Side-chain replacements in a nanobody against a Planctomycetaceae acylphosphatase

The target is an acylphosphatase from Planctomycetaceae: MCAGSQQPDSSAEAVCLRAIFQGRVQGVGFRYRTSKLASQYPIAGYVKNLSDGTVELVAQAGSKSILDQFFDDMMLMFATNVTDVSIQKSSPDPSCSQFEIKR

The starting binder is a nanobody, numbered sequentially along its chain: QWQLVESGGGLVQAGGSLRLSCTASGFILSTFLVGWYRQTAGNEREWVAFIGLSGSTYYADSVEGRFTISRDNAKNTVYLQMNSLKPEDTAVYYCAAAPRRLRNGQPEVYWGQGTPVTVSS

Predicted complex (target, then binder):
């Protein structure tokens, strides 16, 4: 699924967050459901399983408010799976225009 | 002191309908993300549906098209309308609420006591 109307925005207001999710997050449909939720927002980035058993999410949008809403929804959707999350600000990538599942 | 209380569960024949209610007391539910989970014996709780603060609704694939989540903020209540019920929907259904801005650290999620639903074939 692609948010084709997601703008590849190089604006100084663009925000990117990198999150690491811990818990029972691999092999439980986490990446699929995250991607499906992301399609409801004008966000780009990716979700990827890491070799240490965690899930990496990189999400960027034209405003922090969009990302805050998306992360709030994620935390409720995965309330029984996630035991901890670490979120850091990251640099937006203007060439990134879609949300994808990475392997 | 605050509570989430589910109601509306029971025994129903396959193909039937039930409406579950989740009512908050002691806090304003409209400022929370609200969802429904279900659990069968010996298994993990499975996400079913949730309704965001903007009113957007999301459903697990297994219930999409059959279940509808909705809010009545005047009654401080969230509903799950369950239609075309199948034996596979048999579970204890739990309401969950989370305040906005759950960021770093452990998720803060509040749970109800659960309401059992049995769908007989």
């Amino acid at each position: 699924m692609c948010a084709g109307s997601q703008q590849p925005d190089s604006s100084a207001e663009a925000v990117c967050l990198r999150a690491i999710f811990q818990g029972r997050v691999q092999g439980v449909g986490f990446r699929y459901r995250t991607s499906k939720l992301a399609s409801q927002y004008p966000i780009a980035g990716y979700v990827k399983n890491l070799s240490d058993g965690t899930v990496e999410l990189v999400a960027q949008a034209g405003s922090k408010s969009i990302l805050d809403q998306f992360f709030d929804d994620m935390m409720l959707m995965f309330a029984t799976n996630v035991t901890d999350v670490s979120i850091q600000k990251s640099s937006p990538d203007p060439s990134c225009s879609q949300f994808e599942i990475k392997r | 002191q605050w509570q989430l209380v589910e109601s509306g569960g029971g025994l129903v024949q396959a193909g039937g309908s039930l409406r579950l209610s989740c009512t908050a007391s002691g806090f304003i539910l409209s400022t929370f993300l609200v969802g429904w989970y279900r659990q069968t014996a010996g298994n993990e709780r499975e996400w079913v549906a949730f309704i965001g603060l903007s009113g957007s609704t999301y459903y697990a694939d297994s219930v999409e098209g059959r279940f509808t989540i909705s809010r009545d903020n005047a009654k401080n209540t969230v509903y799950l309308q369950m239609n075309s019920l199948k034996p596979e929907d048999t579970a204890v259904y739990y309401c969950a609420a989370a305040p906005r801005r759950l960021r770093n650290g452990q998720p803060e999620v509040y749970w109800g006591q659960g309401t059992p639903v049995t769908v007989s074939s």

All structures and effects on binding described here are computed predictions, not measurements.

The first mutant changes L to Y at position 33, in the binder's CDR1 loop, and V to I at position 109, in CDR3. The prediction is impaired binding to the target. In the starting design, binder L33 rests against target D72 and L76, and binder V109 against target A79. The mutant cannot be placed reliably on the target. Both new side chains are larger, so crowding is plausible, but neither can be blamed alone. The starting design remains the current lead.

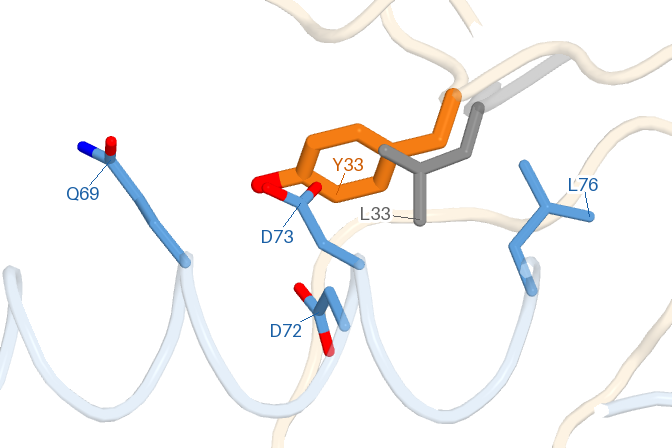
L to Y at position 33, with the old side chain gray, the new one orange, and target Q69, D72, D73 and L76 blue. These views use one predicted model apiece and draw its polar contacts as dashes; the text goes by what most predictions agree on, which may be fewer bonds.

Once S to N at position 56 and Y to G at position 58 are introduced into CDR2, the nanobody is predicted to bind far more tightly. Binder S56 has no lasting contact, whereas N56 hydrogen bonds to target Y41 and D73. Glycine gives up the packing of binder Y58 against target L37 and Q40, but the backbone of binder T57 now bonds to that glutamine. Removing the ring may let the loop settle closer, although the replacements share the credit. Despite some lost CDR3 contacts, this mutant becomes the current lead.

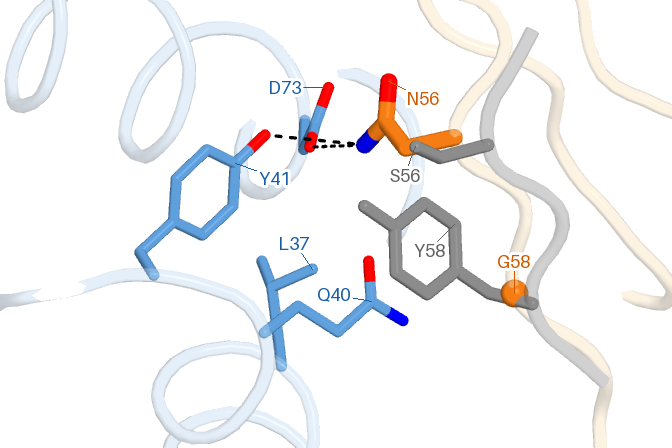
S to N at position 56 and Y to G at position 58, with target L37, Q40, Y41 and D73.

Carrying L to R at position 102, in CDR3, the nanobody is expected to be a stronger binder than the current lead. The leucine lies against target F71 and I87, while the arginine finds no steady partner. Elsewhere, binder A98 comes into contact with target L76. The loop may be sitting differently, but the contacts do not clearly explain the gain. The replacement is carried forward.

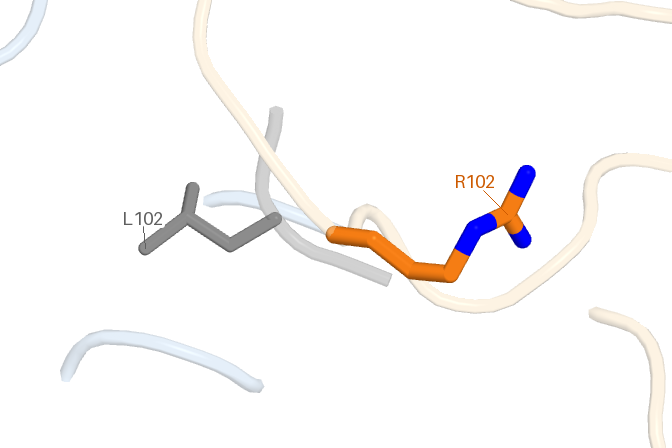
L to R at position 102, with the old binder laid onto the new pose and no target residue near enough to draw.

For F to N at position 50, in CDR2, together with N to F at position 104, in CDR3, the computed result is severely impaired binding. Binder F50 covers target L37, D73 and L76, and binder N104 hydrogen bonds to the backbone of target I87. No dependable complex emerges for the mutant. A small amide is probably a poor substitute for a ring between leucines, and a phenylalanine side chain cannot hydrogen bond as asparagine does. Neither replacement is kept.

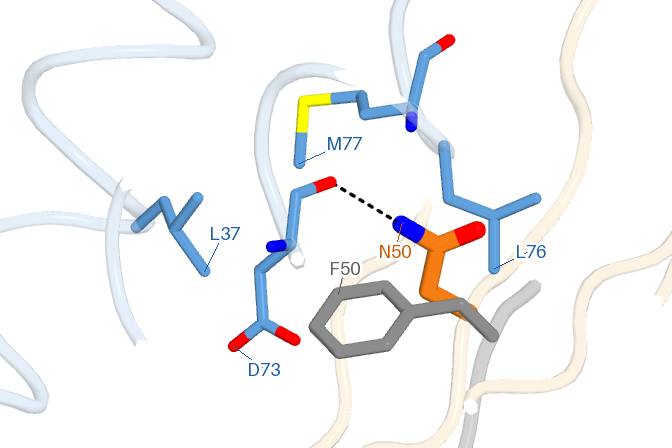
F to N at position 50, with target L37, D73, L76 and M77.

With P to N at position 99, in CDR3, the nanobody becomes a much weaker binder in the prediction. Binder P99 makes no persistent contact with the target, yet without it the bound arrangement is uncertain. Proline restricts backbone rotation, so a reasonable inference is that it holds CDR3 in a useful shape. The current lead keeps its proline.

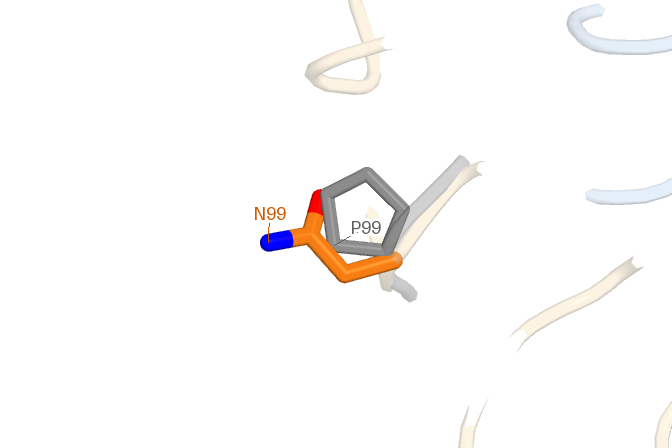
P to N at position 99, with no target residue close enough to show.

Bearing L to N at position 33 and G to A at position 52, in CDR2, the next mutant is expected to bind far more weakly than the current lead. Binder L33 touches target D72 and D73, and N33 touches target D72 and L76. Position 52 only grazes target D73 in either form. The backbone hydrogen bonds from binder T57 and Y59 to target Q40 and K36 disappear, suggesting that the added methyl group, the polar amide or both unsettle CDR2. The pair is discarded.

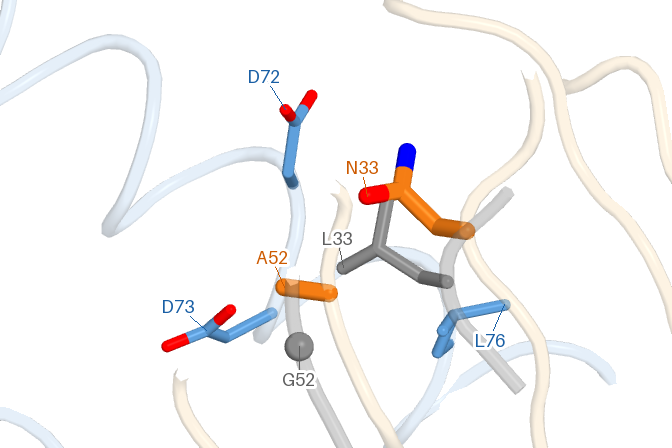
L to N at position 33 and G to A at position 52, with target D72, D73 and L76.

The modelled outcome of T to Y at position 57, in CDR2, and G to H at position 105, in CDR3, is greatly impaired binding. Binder Y57 retains the backbone hydrogen bond to target Q40, but H105 loses the backbone pairing that glycine makes with target V85. The bond from binder Y59 to target K36 also goes, as does some CDR3 packing. Added bulk may distort either loop, and the current lead stands.

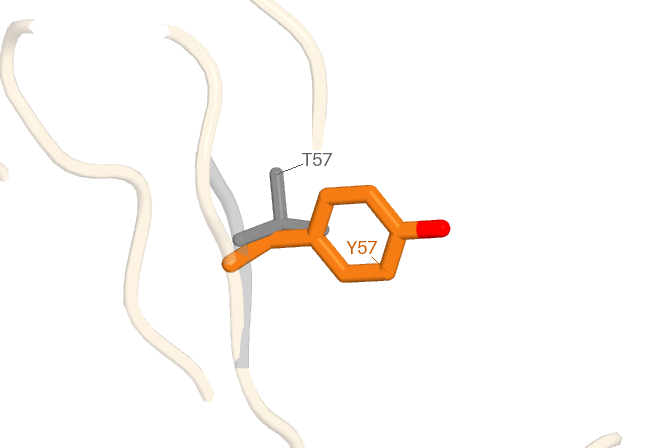
T to Y at position 57, with no target residue within drawing range.

After the single replacement of F to L at position 50, the nanobody is predicted to bind more weakly. The binder's ring reaches target L37, D73 and L76, whereas leucine meets target D73 and M77 and misses both leucines. Hydrophobic character alone seems insufficient, and the breadth of the ring probably matters for spanning this patch. Binder F50 stays.

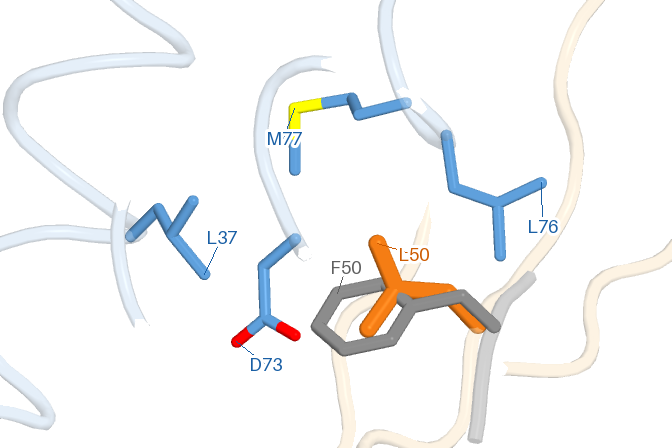
F to L at position 50, with target L37, D73, L76 and M77.

Carrying L to V at position 33 and P to E at position 107, in CDR3, the nanobody is computed to bind more strongly than the current lead. Binder V33 keeps the contact with target D72 and exchanges target D73 for L76, a more natural partner for a hydrocarbon side chain. Binder E107 still leans on target M75 but lacks the proline's contact with target V82. Binder W111 gains target A79, while binder N104 loses its bond to target I87. Both replacements enter the current lead.

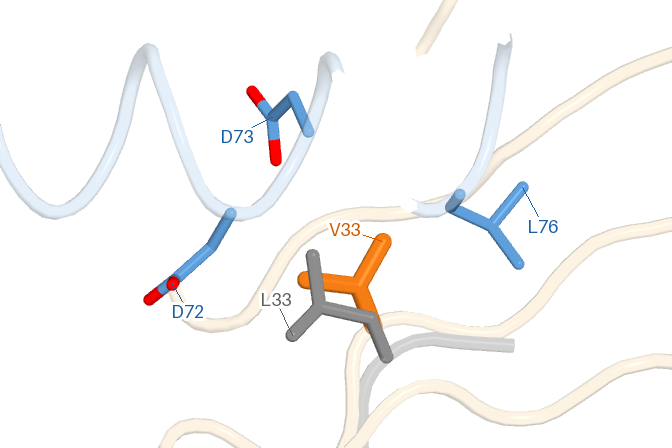
L to V at position 33, with target D72, D73 and L76.

For N to T at position 56 with R to N at position 100, in CDR3, the prediction is reduced binding. In the current lead, binder N56 hydrogen bonds to target Q40, Y41 and D73. Threonine keeps the bond to the aspartate but merely rests against the others, and binder Y59 loses its bond to target K36. Position 100 only brushes target D72 before and after. The thinner polar network is a likely cause, though position 56 is not tested alone. The mutant is set aside.

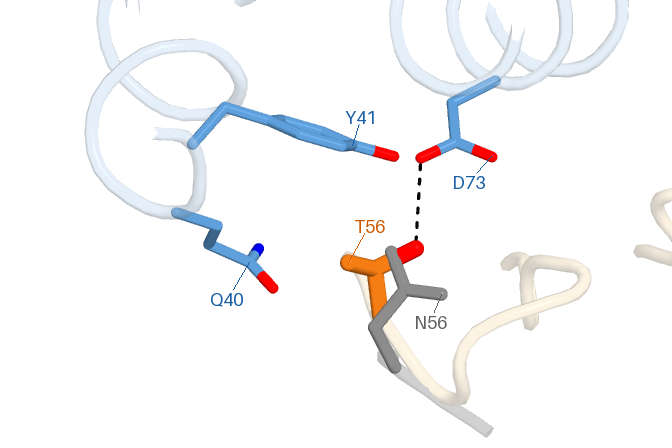
N to T at position 56, with target Q40, Y41 and D73.

Once V to D at position 33 is introduced, predicted binding becomes far weaker. Binder V33 sits against target D72 and L76, and the aspartate mutant has no trustworthy placement. A carboxylate here would face both a leucine and the target's acidic D72 and D73, so charge repulsion and the cost of burying a charge are likely explanations. Valine is retained.

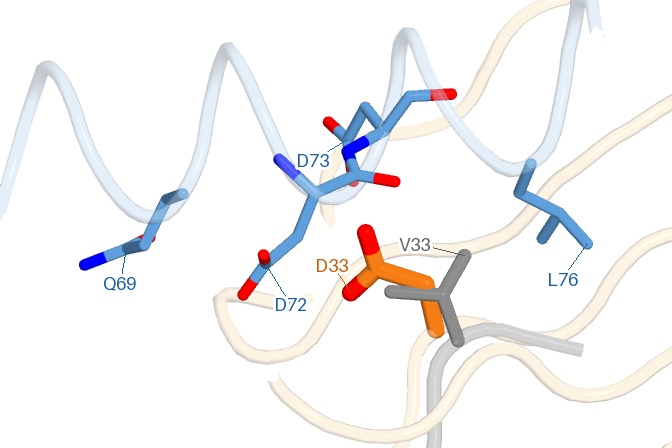
V to D at position 33, with target Q69, D72, D73 and L76.

With R to L at position 102 and E to P at position 107, the nanobody is expected to bind about as well as the current lead. These reversions restore the packing of binder L102 on target F71 and I87 and of binder P107 on target V82, along with the bond from binder N104 to target I87. The extra contacts bring no evident benefit, and the current lead is unchanged. This mutant also differs from the second mutant only by valine at position 33, yet matches a design predicted to surpass that one, which points to the valine as useful in itself.

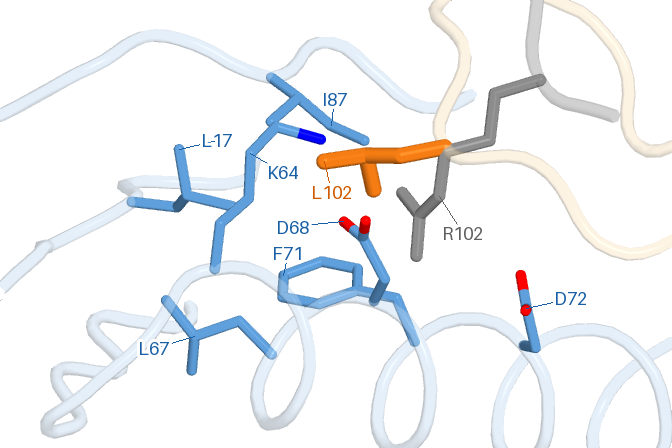
R to L at position 102, with nearby target residues including L67, D68, F71 and I87.

The computed result for N to S at position 56 and G to F at position 105 is essentially unaltered binding. Binder S56 hydrogen bonds to target Y41 and D73 but loses the asparagine's bond to target Q40. Binder G105 scarcely reaches target D84, whereas F105 lies against target M75, V82 and V85. The new packing may offset the lost bond, or both changes may matter little. Neither is adopted.

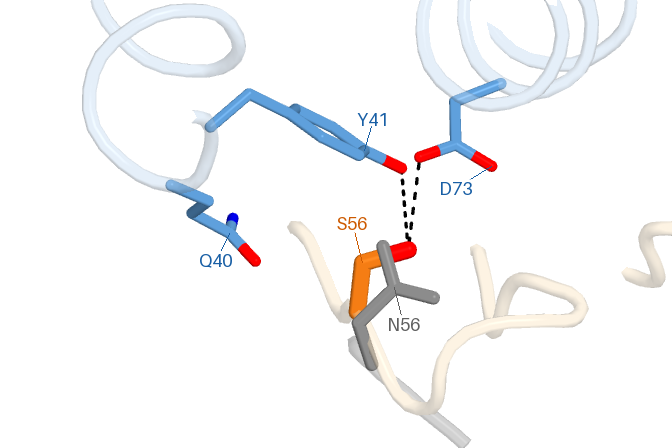
N to S at position 56, with target Q40, Y41 and D73.

When V to K at position 33 and L to R at position 53, in CDR2, are introduced, the nanobody is modelled as a much weaker binder. Binder V33 contacts target D72 and L76, and binder L53 just skims that aspartate. Positive charges might seem suited to this acidic patch, but the mutant finds no convincing bound position. Lysine may be too long and polar for the valine's site, although the arginine could also contribute. Both are dropped.

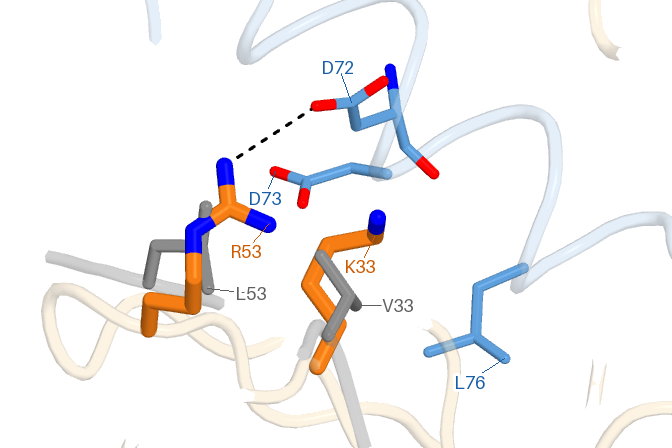
V to K at position 33 and L to R at position 53, with target D72, D73 and L76.

Carrying G to W at position 35, in CDR1, the nanobody is predicted to bind far less well than the current lead. Binder G35 lies just within reach of target L76, and with tryptophan there the complex cannot be modelled with confidence. A light contact need not mean spare room: the indole probably collides with the target helix or with neighbouring binder side chains. Glycine remains.

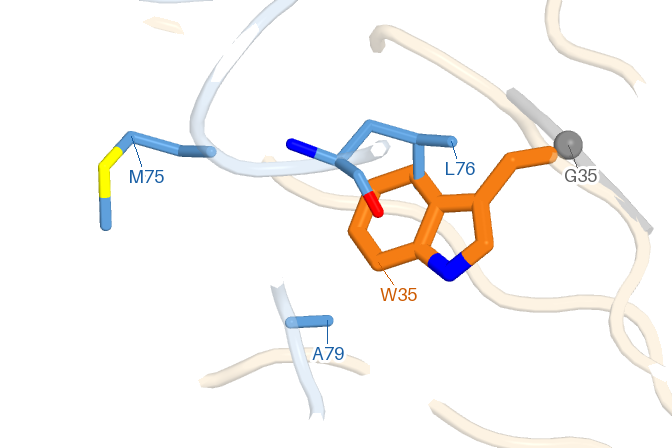
G to W at position 35, with the mutant laid onto the earlier design's pose beside target M75, L76 and A79.

For N to R at position 104, the prediction is roughly unchanged binding. Binder N104 has already lost its bond to the target in the current lead, and arginine forms no stable contact either. This part of CDR3 appears to tolerate a longer, charged side chain without profiting from it. The current lead is kept.

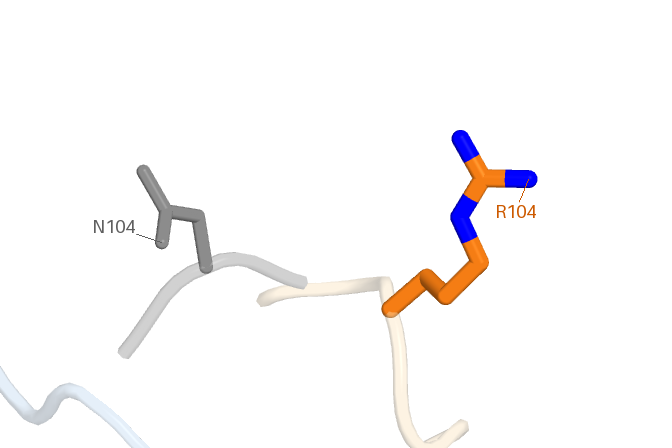
N to R at position 104, with the old binder laid onto the new pose and no target residue close enough to appear.

Once V to A at position 33 and S to G at position 54, in CDR2, are in place, computed binding becomes far weaker. Binder A33 still meets target D72 but falls short of target L76, which binder F50 also releases. Position 54 stays in marginal contact with target Q69, while binder Y59 and D61 lose hydrogen bonds to target K36 and Y32. Alanine may underfill its site, and glycine may loosen CDR2. The pair is not carried forward.

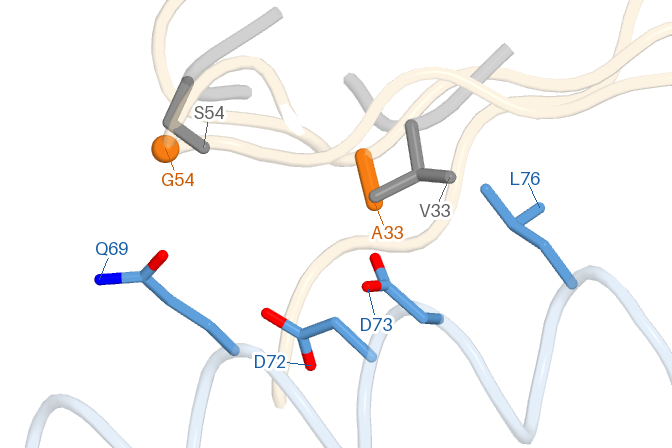
V to A at position 33 and S to G at position 54, with target Q69, D72, D73 and L76.

Bearing V to H at position 33 and N to L at position 56, the nanobody is expected to be a far weaker binder than the current lead. Binder V33 fits against target D72 and L76, and binder N56 bonds to target Q40, Y41 and D73, but the mutant yields no reliable complex for comparison. Histidine is bulkier and more polar than valine, and leucine has no side-chain donor or acceptor, so either could be responsible. The current lead stands.

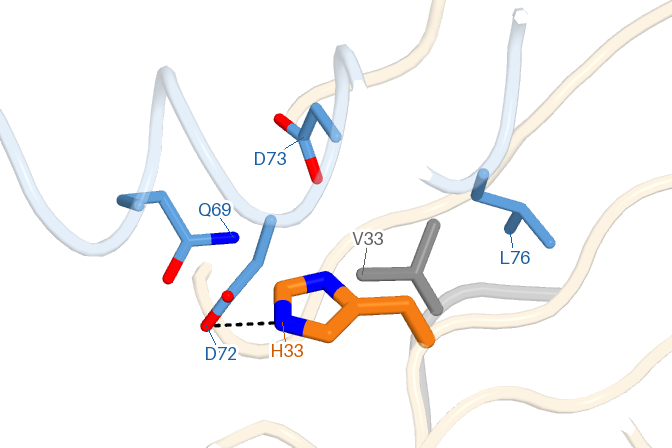
V to H at position 33, with target Q69, D72, D73 and L76.

The best design overall combines L to V at position 33, S to N at position 56, Y to G at position 58, L to R at position 102 and P to E at position 107. Its interface is modelled with confidence, and it is predicted to bind far better than the starting nanobody.

Its sequence is: QWQLVESGGGLVQAGGSLRLSCTASGFILSTFVVGWYRQTAGNEREWVAFIGLSGNTGYADSVEGRFTISRDNAKNTVYLQMNSLKPEDTAVYYCAAAPRRRRNGQEEVYWGQGTPVTVSS

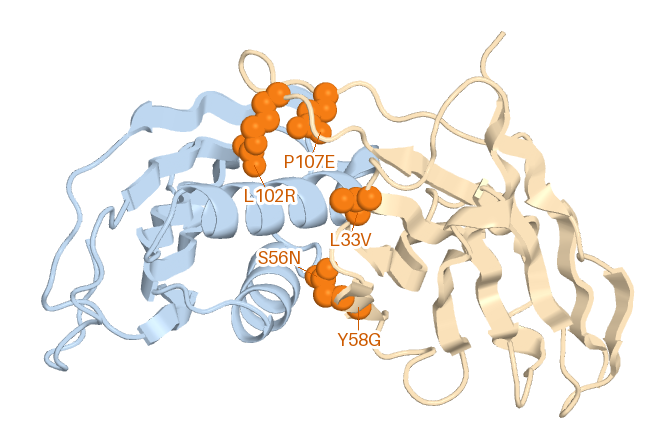
The whole final complex, with the target pale blue, the binder pale orange and the side chains that differ from the start as orange spheres.

The predictions favor a binder that covers the target's helical surface from D72 to T80 with closely fitting side chains. At binder position 33 they favor the compact, hydrophobic valine, and at position 50 an aromatic ring that spans target L37 and L76. Binder A98, E107 and V109 add packing, as do the framework aromatics Y37, W47 and W111, which are not varied here. Beside this patch, the predictions favor a small hydrogen-bonding side chain at binder position 56, facing target Y41 and D73, in combination with glycine at position 58. The backbones of binder T57 and Y59 bond to target Q40 and K36, and the acidic binder residues D61 and E64 pair with that lysine.

The predictions disfavor bulk at binder position 35, loss of the ring at position 50, loss of the proline at position 99 and a negative charge at position 33. Tyrosine, histidine, lysine, asparagine and alanine at position 33 also fare poorly, though each is seen only alongside another replacement. Binder positions 102, 104 and 107 appear more permissive, and extra contacts there seem to count for less than preserving the fit around target L76 and the hydrogen bonds along CDR2.